# A minibinder for an L,D-TPase catalytic domain

The target was an L,D-TPase catalytic domain-containing protein from Cystobacterineae.

Target sequence: MKTLLACGVLLASLCAHAEDRVAAARKRQTAGLVQTFKAAGLSWPPEELYLRAFKVERELEVWAGRPGQPLVKVRTFPVCAASGDVGPKRAQGDLQVPEGFYTVDLFNPKSAYHLSMRVSYPNALDRKLGAAQPGGDIYIHGDCVSIGCLAIEDGPIEELYVMVSEARARMGRDVPVHLFPRRLDAAGLAALEALSGVTDARKAFWRGLEPGYRLFEESRRPPKVKVDDSASAYVVSPAPQARAR

Starting binder: MDIHLYRDGRYRTLVFRVRTRREAERLARDFRRFLRRQGVRGVLGSRIQRFSDAWDLFVIFRNRSVARRVVRLLPRFLRENPYYARGWRLRIA

This is the structural model for those sequences.
């Protein structure tokens, strides 16, 4: 019998019981991500990351760059499943994917859908405008079935999870994720407002989201977002844009 | 067939994916009738939504306790109605 020292055997046994799904995902994904970031002129791991999702287009965009610099799009993932229709989430059971300005505020390395990351729903505006029970448990996850979540496939979720977790560690803050009903250029906003049964309150909400879309399109910098309690609305302002040296 | 169980606050929702709207409508009626026969209370409603070339049926339950009871009844429902799922599994979000 090959005998390790009592300390060594106990340590080896404890290590053998541990499985790190995230470490396995990093091993599988990092070489490809390094190449993707290099092709974009960026170093690995990410220094800044920003996510945007569009419910009608069914896209999740990943933007990356150096702090204070214009971001570049490094990936777009198809969203293969998302329940509901255009419009924000306001209540448990409404089946809506939220619309608004959020962060990734939790990582789940043991999801039933491989890996998942939580969106910070409800935010302050959702709590103000929503029902007493606004719901929650909004995730970006693998597989291709979803209620109120953004589902992408298992390979993509590994790639996204590695990018977001590495970026959060480097940024020292939660990665922002902005959820839109669709692209909010002039045509997109007009199309939403022309939908049957749309209330004035819904139009005002979407117009409040529009600067979040537009200011990023103009600057490639995530805008600053606050909630104005007295107006029950988002206040969206430009972020400073550092220019090249 | 994958059958999914989701949380949203206190509510729980089962999701079934079928090929046609007509199948989703029939499943909704058969499942509702079955749950009534089993004396299940706390079924809040259902919705049918198109997903790509398929259709999703969502069935919403008041809380975790109702959902656990319904989950325990799923094998019986599917044995009585084998054409919905000849092979199935439950995924819990």

All structures and binding effects were computed rather than measured.

## The first strand and its neighbour

The first step changed binder aspartate 8 to lysine. Asp8 had formed a salt bridge with target Lys89, touched Gln92 and hydrogen-bonded to the backbones of Gly93 and Gly136. This variant was predicted to be a far weaker binder than the running best, the starting design. It could not be placed reliably. Although target Asp94 was nearby, a positive charge probably suited Lys89 and the backbone groups poorly.

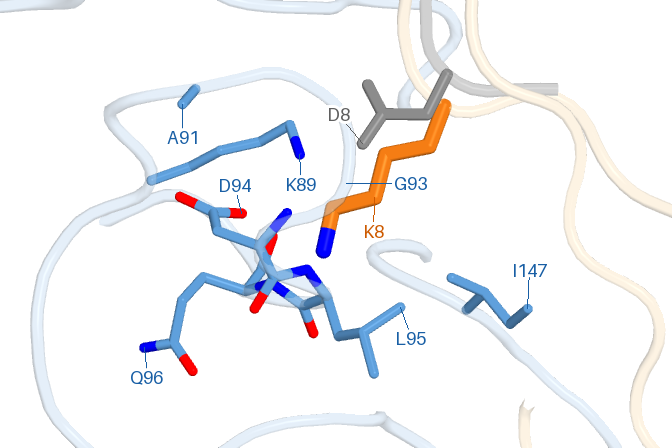
Aspartate 8 (gray) to lysine (orange), overlaid on the earlier pose, with target residues including Lys89, Gly93 and Asp94 in blue. Dashes in these pictures mark polar contacts in a single prediction; the text counts only contacts that most of the models share.

Step 2 changed histidine 4 to arginine and tyrosine 6 to phenylalanine. Both original residues had rested against target Tyr113 and Val145, with His4 hydrogen-bonded to Tyr113 and Tyr6 to the Val145 backbone. The prediction amounted to a setback. The new contacts were uncertain, and either replacement could have been responsible.

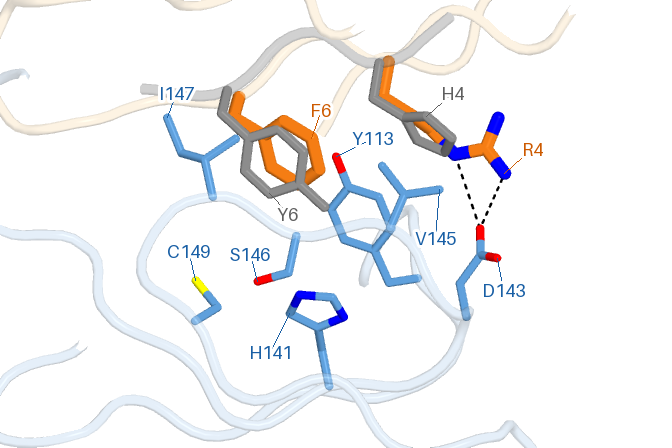
Histidine 4 to arginine and tyrosine 6 to phenylalanine, near target Tyr113 and Val145.

Step 3 changed arginine 7 to tryptophan and arginine 17 to phenylalanine. Arg7 had paired with target Asp137, and Arg17 had hydrogen-bonded to the backbone of target Cys144. Afterwards, the binder showed a large loss in computed affinity. No dependable arrangement emerged, perhaps because aromatic rings could not reproduce one or both polar interactions.

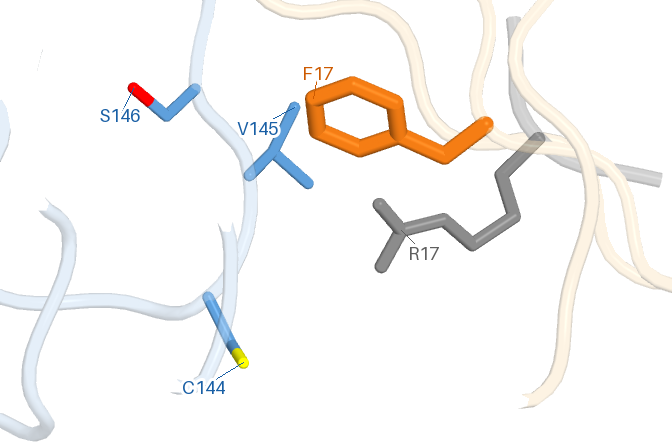
Arginine 17 to phenylalanine, overlaid on the earlier pose beside target Cys144.

Step 4 changed aspartate 8, the partner of target Lys89, to tyrosine. The expected effect was much weaker binding. The complex was poorly defined, but since tyrosine is neutral, the result suggested that losing the small carboxylate was costly even without charge reversal.

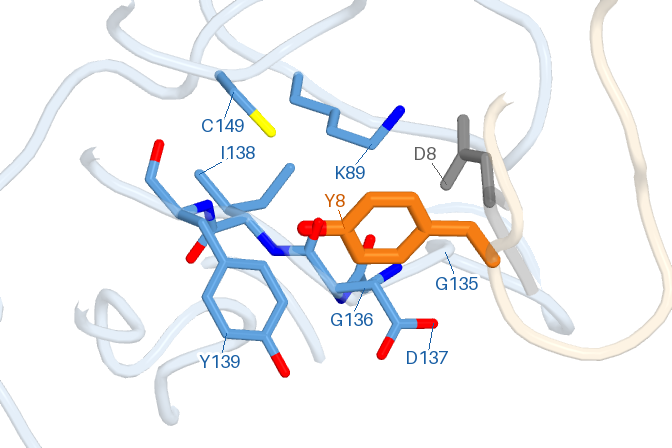
Aspartate 8 to tyrosine, overlaid on the earlier pose near target Lys89 and Gly136.

## The loops and the face of the sheet

Step 5 changed serine 52 to arginine. Ser52, in a binder loop, had made no lasting contact with the target. With this replacement, predicted binding was enhanced, and the variant became the running best. Arg52 only grazed target Cys80, Cys144 and Glu153, while binder Asp2 no longer lay near the like charge of target Asp143. Better electrostatics may have helped, though such light contacts left the cause unclear.

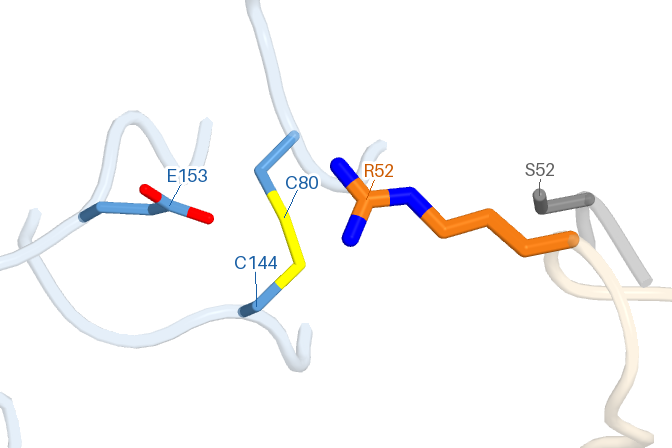
Serine 52 to arginine, near target Cys80, Cys144 and Glu153.

Step 6 changed valine 15 to isoleucine and alanine 93 to serine. Val15, on the second strand, had touched target Val145 and Ile147, and the terminal Ala93 had touched target Tyr113. This variant was modelled as a far weaker binder than the running best. Its placement was uncertain. Crowding by the extra carbon at position 15 and added polarity at position 93 were both plausible causes.

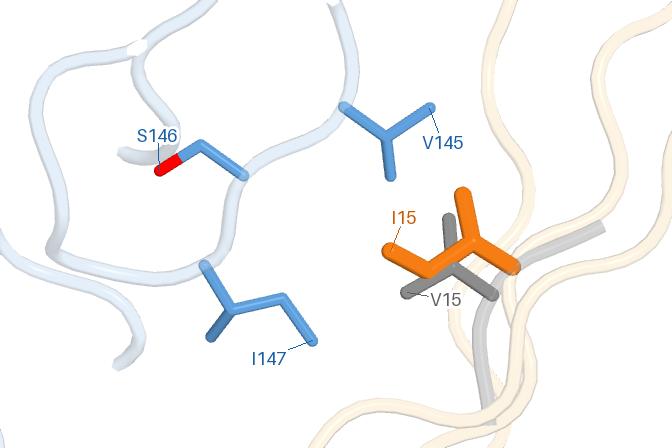
Valine 15 to isoleucine, near target Val145, Ser146 and Ile147.

Step 7 changed aspartate 8 to tryptophan and arginine 17 to leucine. The original residues had engaged target Lys89 and the Cys144 backbone, respectively. The computed result was a major setback. No reliable contacts could be assigned. Given the earlier replacements at position 8, losing Asp8 may have sufficed, so the cost of Leu17 remained unknown.

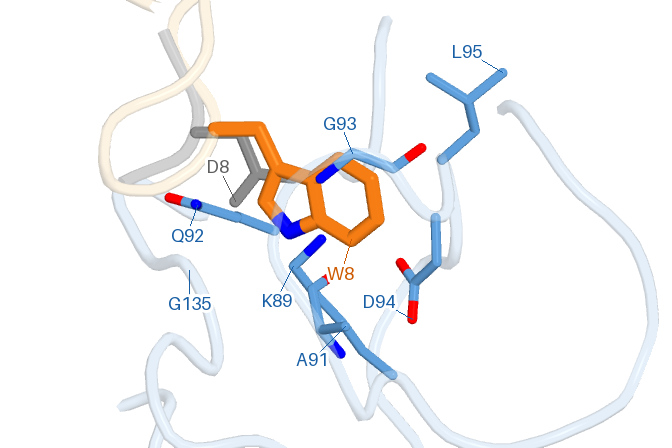
Aspartate 8 to tryptophan, overlaid on the earlier pose near target Lys89 and Gln92.

Step 8 changed phenylalanine 58 to isoleucine on the binder's fourth strand. The ring had lain against target Ser83, Leu95 and Ile147. After this replacement, predicted affinity fell far below that of the running best. The binding geometry was unresolved, but a shorter, branched side chain probably could not span the same surface, despite being hydrophobic.

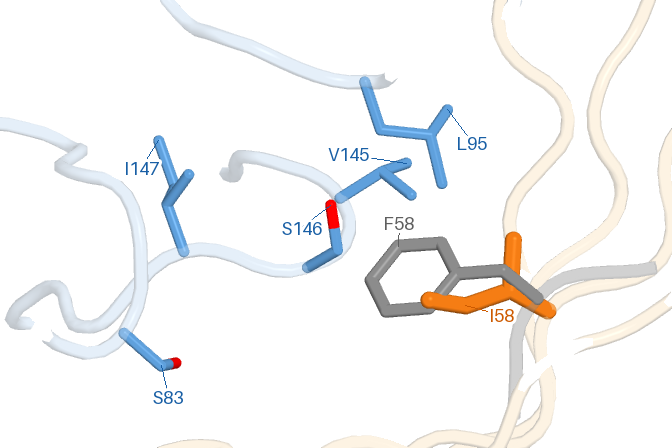
Phenylalanine 58 to isoleucine, near target Ser83, Leu95 and Ile147.

Step 9 changed arginine 10 to proline and arginine 91 to phenylalanine. The Arg10 backbone had hydrogen-bonded to target Gln92, while Arg91 had contacted target Ala112 and Tyr113 and paired with Asp143. Binding was expected to become much weaker. No trustworthy complex emerged. Proline lacks an amide hydrogen and restricts the backbone, so it may have disrupted the turn, although Phe91 could also have contributed.

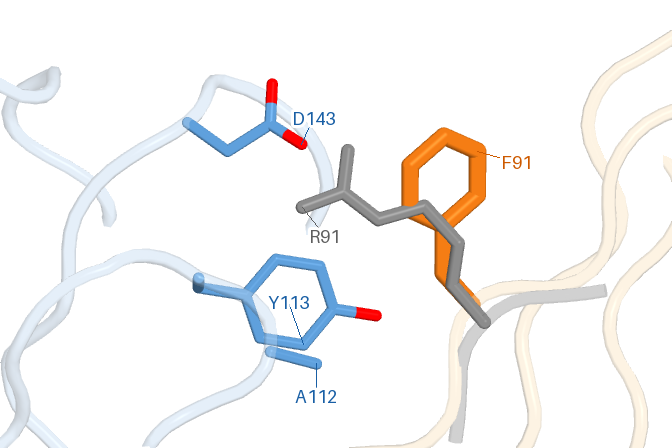
Arginine 91 to phenylalanine, near target Ala112, Tyr113 and Asp143.

Step 10 changed glycine 9 to serine and valine 15 to isoleucine. Gly9 had brushed target Gln92 and Gly135 through Asp137, and Val15 had met target Val145 and Ile147. With both applied, modelled binding was greatly reduced. The binder's position was unclear. Ile15 had now appeared in two poor variants, which cast suspicion on it, but the turn may also have needed glycine's flexibility.

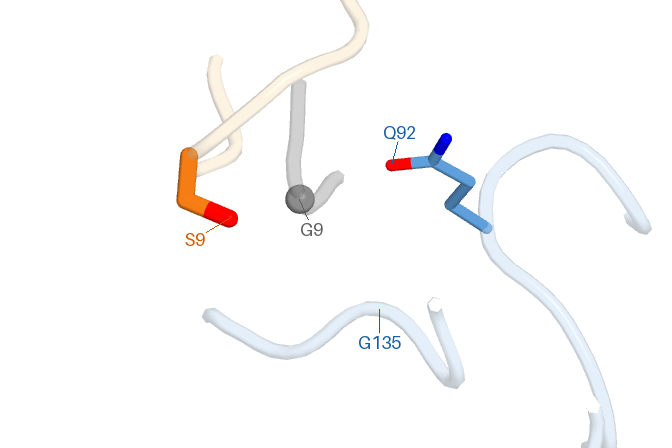
Glycine 9 to serine, overlaid on the earlier pose near target Gln92 and Gly135.

## The central patch and the third strand

Step 11 changed tyrosine 6 to methionine. Tyr6 had sat among target Tyr113, Val145, Ser146 and Ile147, hydrogen-bonding to the Val145 backbone. This variant was predicted to be a far stronger binder and became the running best. Met6 kept those neighbours without the hydrogen bond, and binder Arg91 lost its bond to the backbone of target Ala112. A slender, flexible side chain probably fitted this largely hydrophobic patch better than a rigid ring.

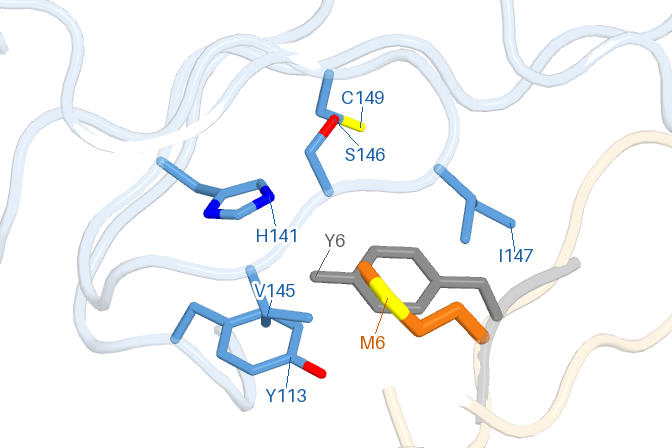
Tyrosine 6 to methionine, among target Tyr113, Val145, Ser146 and Ile147.

Step 12 changed phenylalanine 51 to aspartate. This third-strand ring had covered target Cys80, Ala81 and Cys144. The prediction was a setback. Asp51 kept the Ala81 contact and formed a salt bridge with the target's Arg58, which apparently did not repay the lost packing against the cysteines.

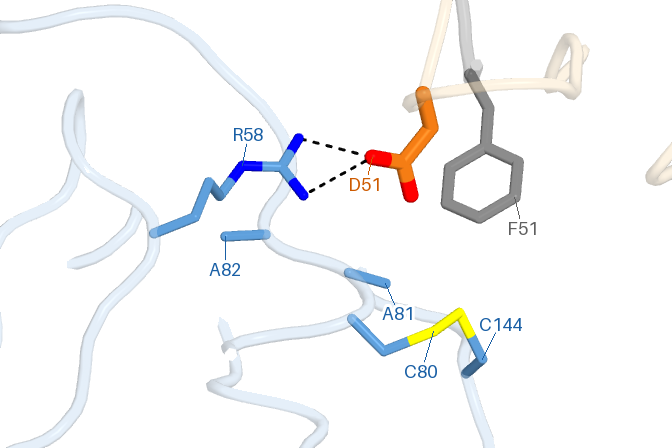
Phenylalanine 51 to aspartate, near target Arg58, Cys80, Ala81 and Cys144.

Step 13 changed glutamine 49, on the same strand, to threonine. Gln49 had hydrogen-bonded to the backbone of target Gly84. Afterwards, the binder showed a loss in computed affinity relative to the running best. Thr49 made no persistent target contact, probably because it was too short to reach.

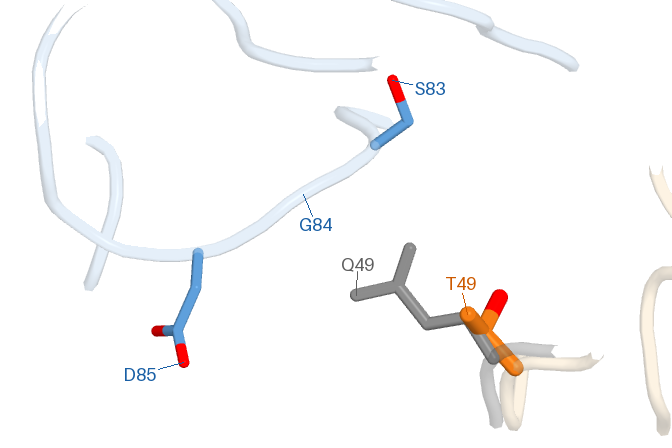
Glutamine 49 to threonine, near target Ser83, Gly84 and Asp85.

## The hairpin turn and the rim

Step 14 changed tyrosine 11 to threonine and arginine 91 to isoleucine. Tyr11 had leaned on target Gln92 and Gly93, while Arg91, on the fifth strand, had touched target Ala112 and Tyr113 and paired with Asp143. The expected effect was stronger binding, and both replacements entered the running best. Thr11 still touched Gln92, and Ile91 rested on Tyr113. Elsewhere, the binder's Gly9 backbone gained a hydrogen bond to target Asp137, and binder Ile60 met target Leu95. Smaller side chains may have let the binder settle better, but neither replacement was tested alone.

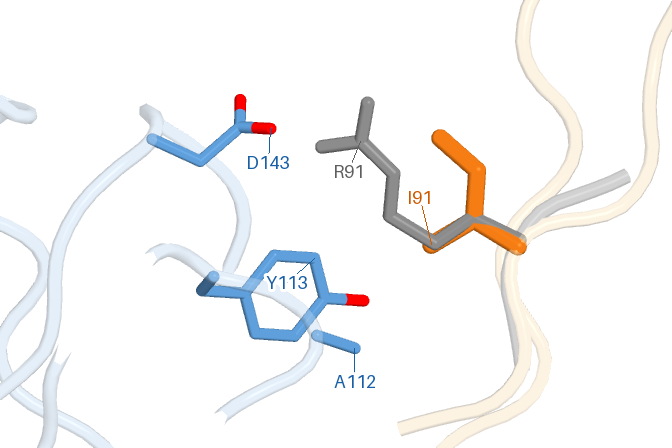
Arginine 91 to isoleucine, near target Ala112, Tyr113 and Asp143.

Step 15 changed glycine 9, whose backbone now bonded to target Asp137, to asparagine. With this replacement, predicted binding was reduced. Asn9 kept that bond, added hydrogen bonds to target Gln92 and Gln133 and touched Gly135, but binder Ile91 lost contact with target Tyr113. Strain in the turn or a shift of the binder may have outweighed the additions.

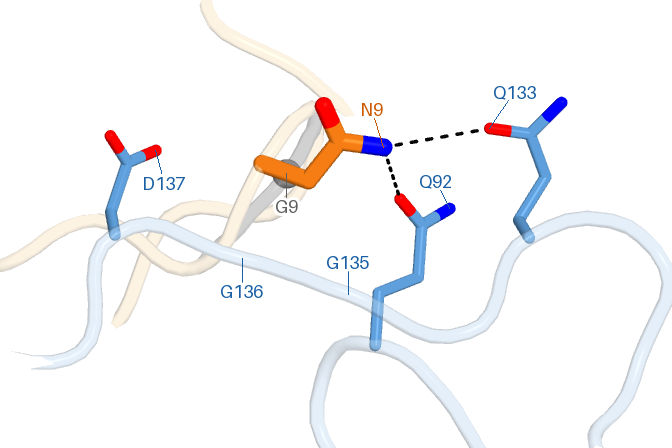
Glycine 9 to asparagine, near target Gln92, Gln133, Gly135 and Asp137.

Step 16 changed arginine 10 to tryptophan. Arg10 had touched target Gln133 and used its own backbone to hydrogen-bond to Gln92. In modelled binding, this variant was about the same as the running best, and it was not kept. Trp10 retained only the backbone bond, suggesting that the side chain mattered little.

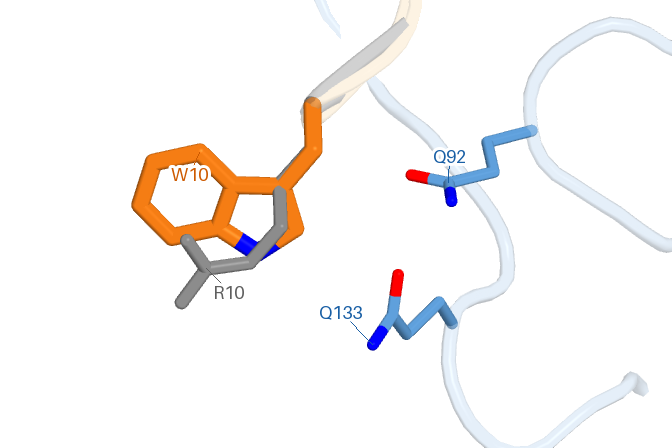
Arginine 10 to tryptophan, near target Gln92 and Gln133.

Step 17 changed phenylalanine 51, which lay over target Cys80, Ala81 and Cys144, to methionine. The computed change was roughly neutral, and the running best stood. Met51 touched target Ala81 and Ser83. Binder Arg52 settled against target Cys80 and paired with Glu153, and binder Arg47 reached target Gly84, while Gly9 lost its bond to target Asp137. These gains and losses seemingly balanced.

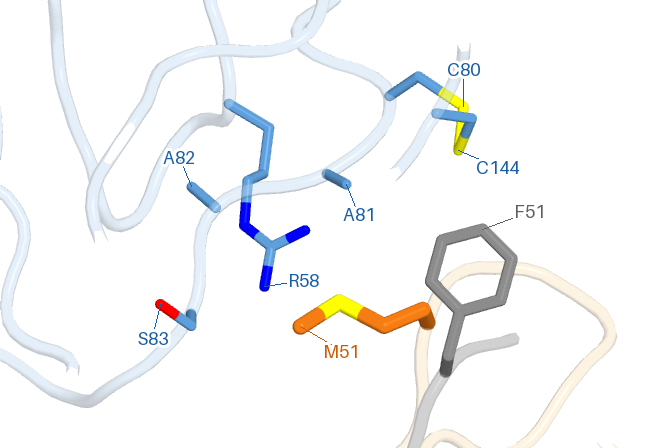
Phenylalanine 51 to methionine, near target Cys80, Ala81, Ser83 and Cys144.

## The interface as a whole

The best design carried Met6, Thr11, Arg52 and Ile91, and was predicted to bind far better than the starting binder.

Final sequence: MDIHLMRDGRTRTLVFRVRTRREAERLARDFRRFLRRQGVRGVLGSRIQRFRDAWDLFVIFRNRSVARRVVRLLPRFLRENPYYARGWRLIIA

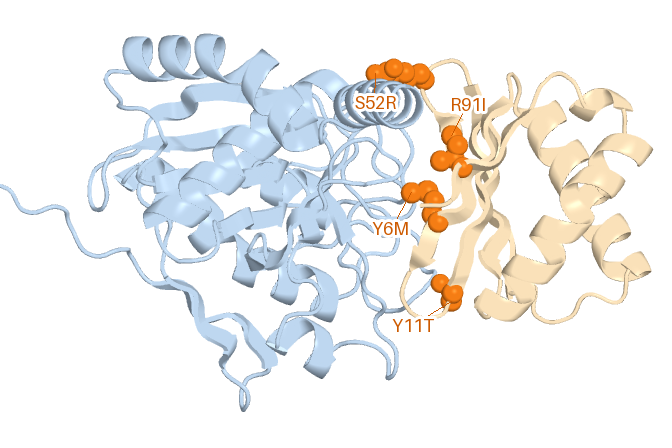
The final complex, with the target pale blue, the binder pale orange and side chains that differ from the start as orange spheres.

The predictions favored a binder with well-fitted hydrophobic side chains: methionine at position 6 against target Tyr113, Val145 and Ile147, phenylalanine at 58 against target Leu95 and Ile147, and phenylalanine or methionine at 51 over target Ala81. Around these, they favored aspartate at 8 for target Lys89, glycine at 9 in the turn, glutamine at 49 to reach target Gly84, and arginine at 52 near target Glu153. Thr11 and Ile91 were favored as a pair, while position 10 accepted arginine or tryptophan.

They argued against a positive or aromatic residue at binder position 8, asparagine at 9, aspartate at 51 and shorter, branched side chains at 49 or 58. The case for keeping His4, Arg7, Val15, Arg17 and Ala93, and for avoiding proline at 10, was less certain because it rested on paired replacements.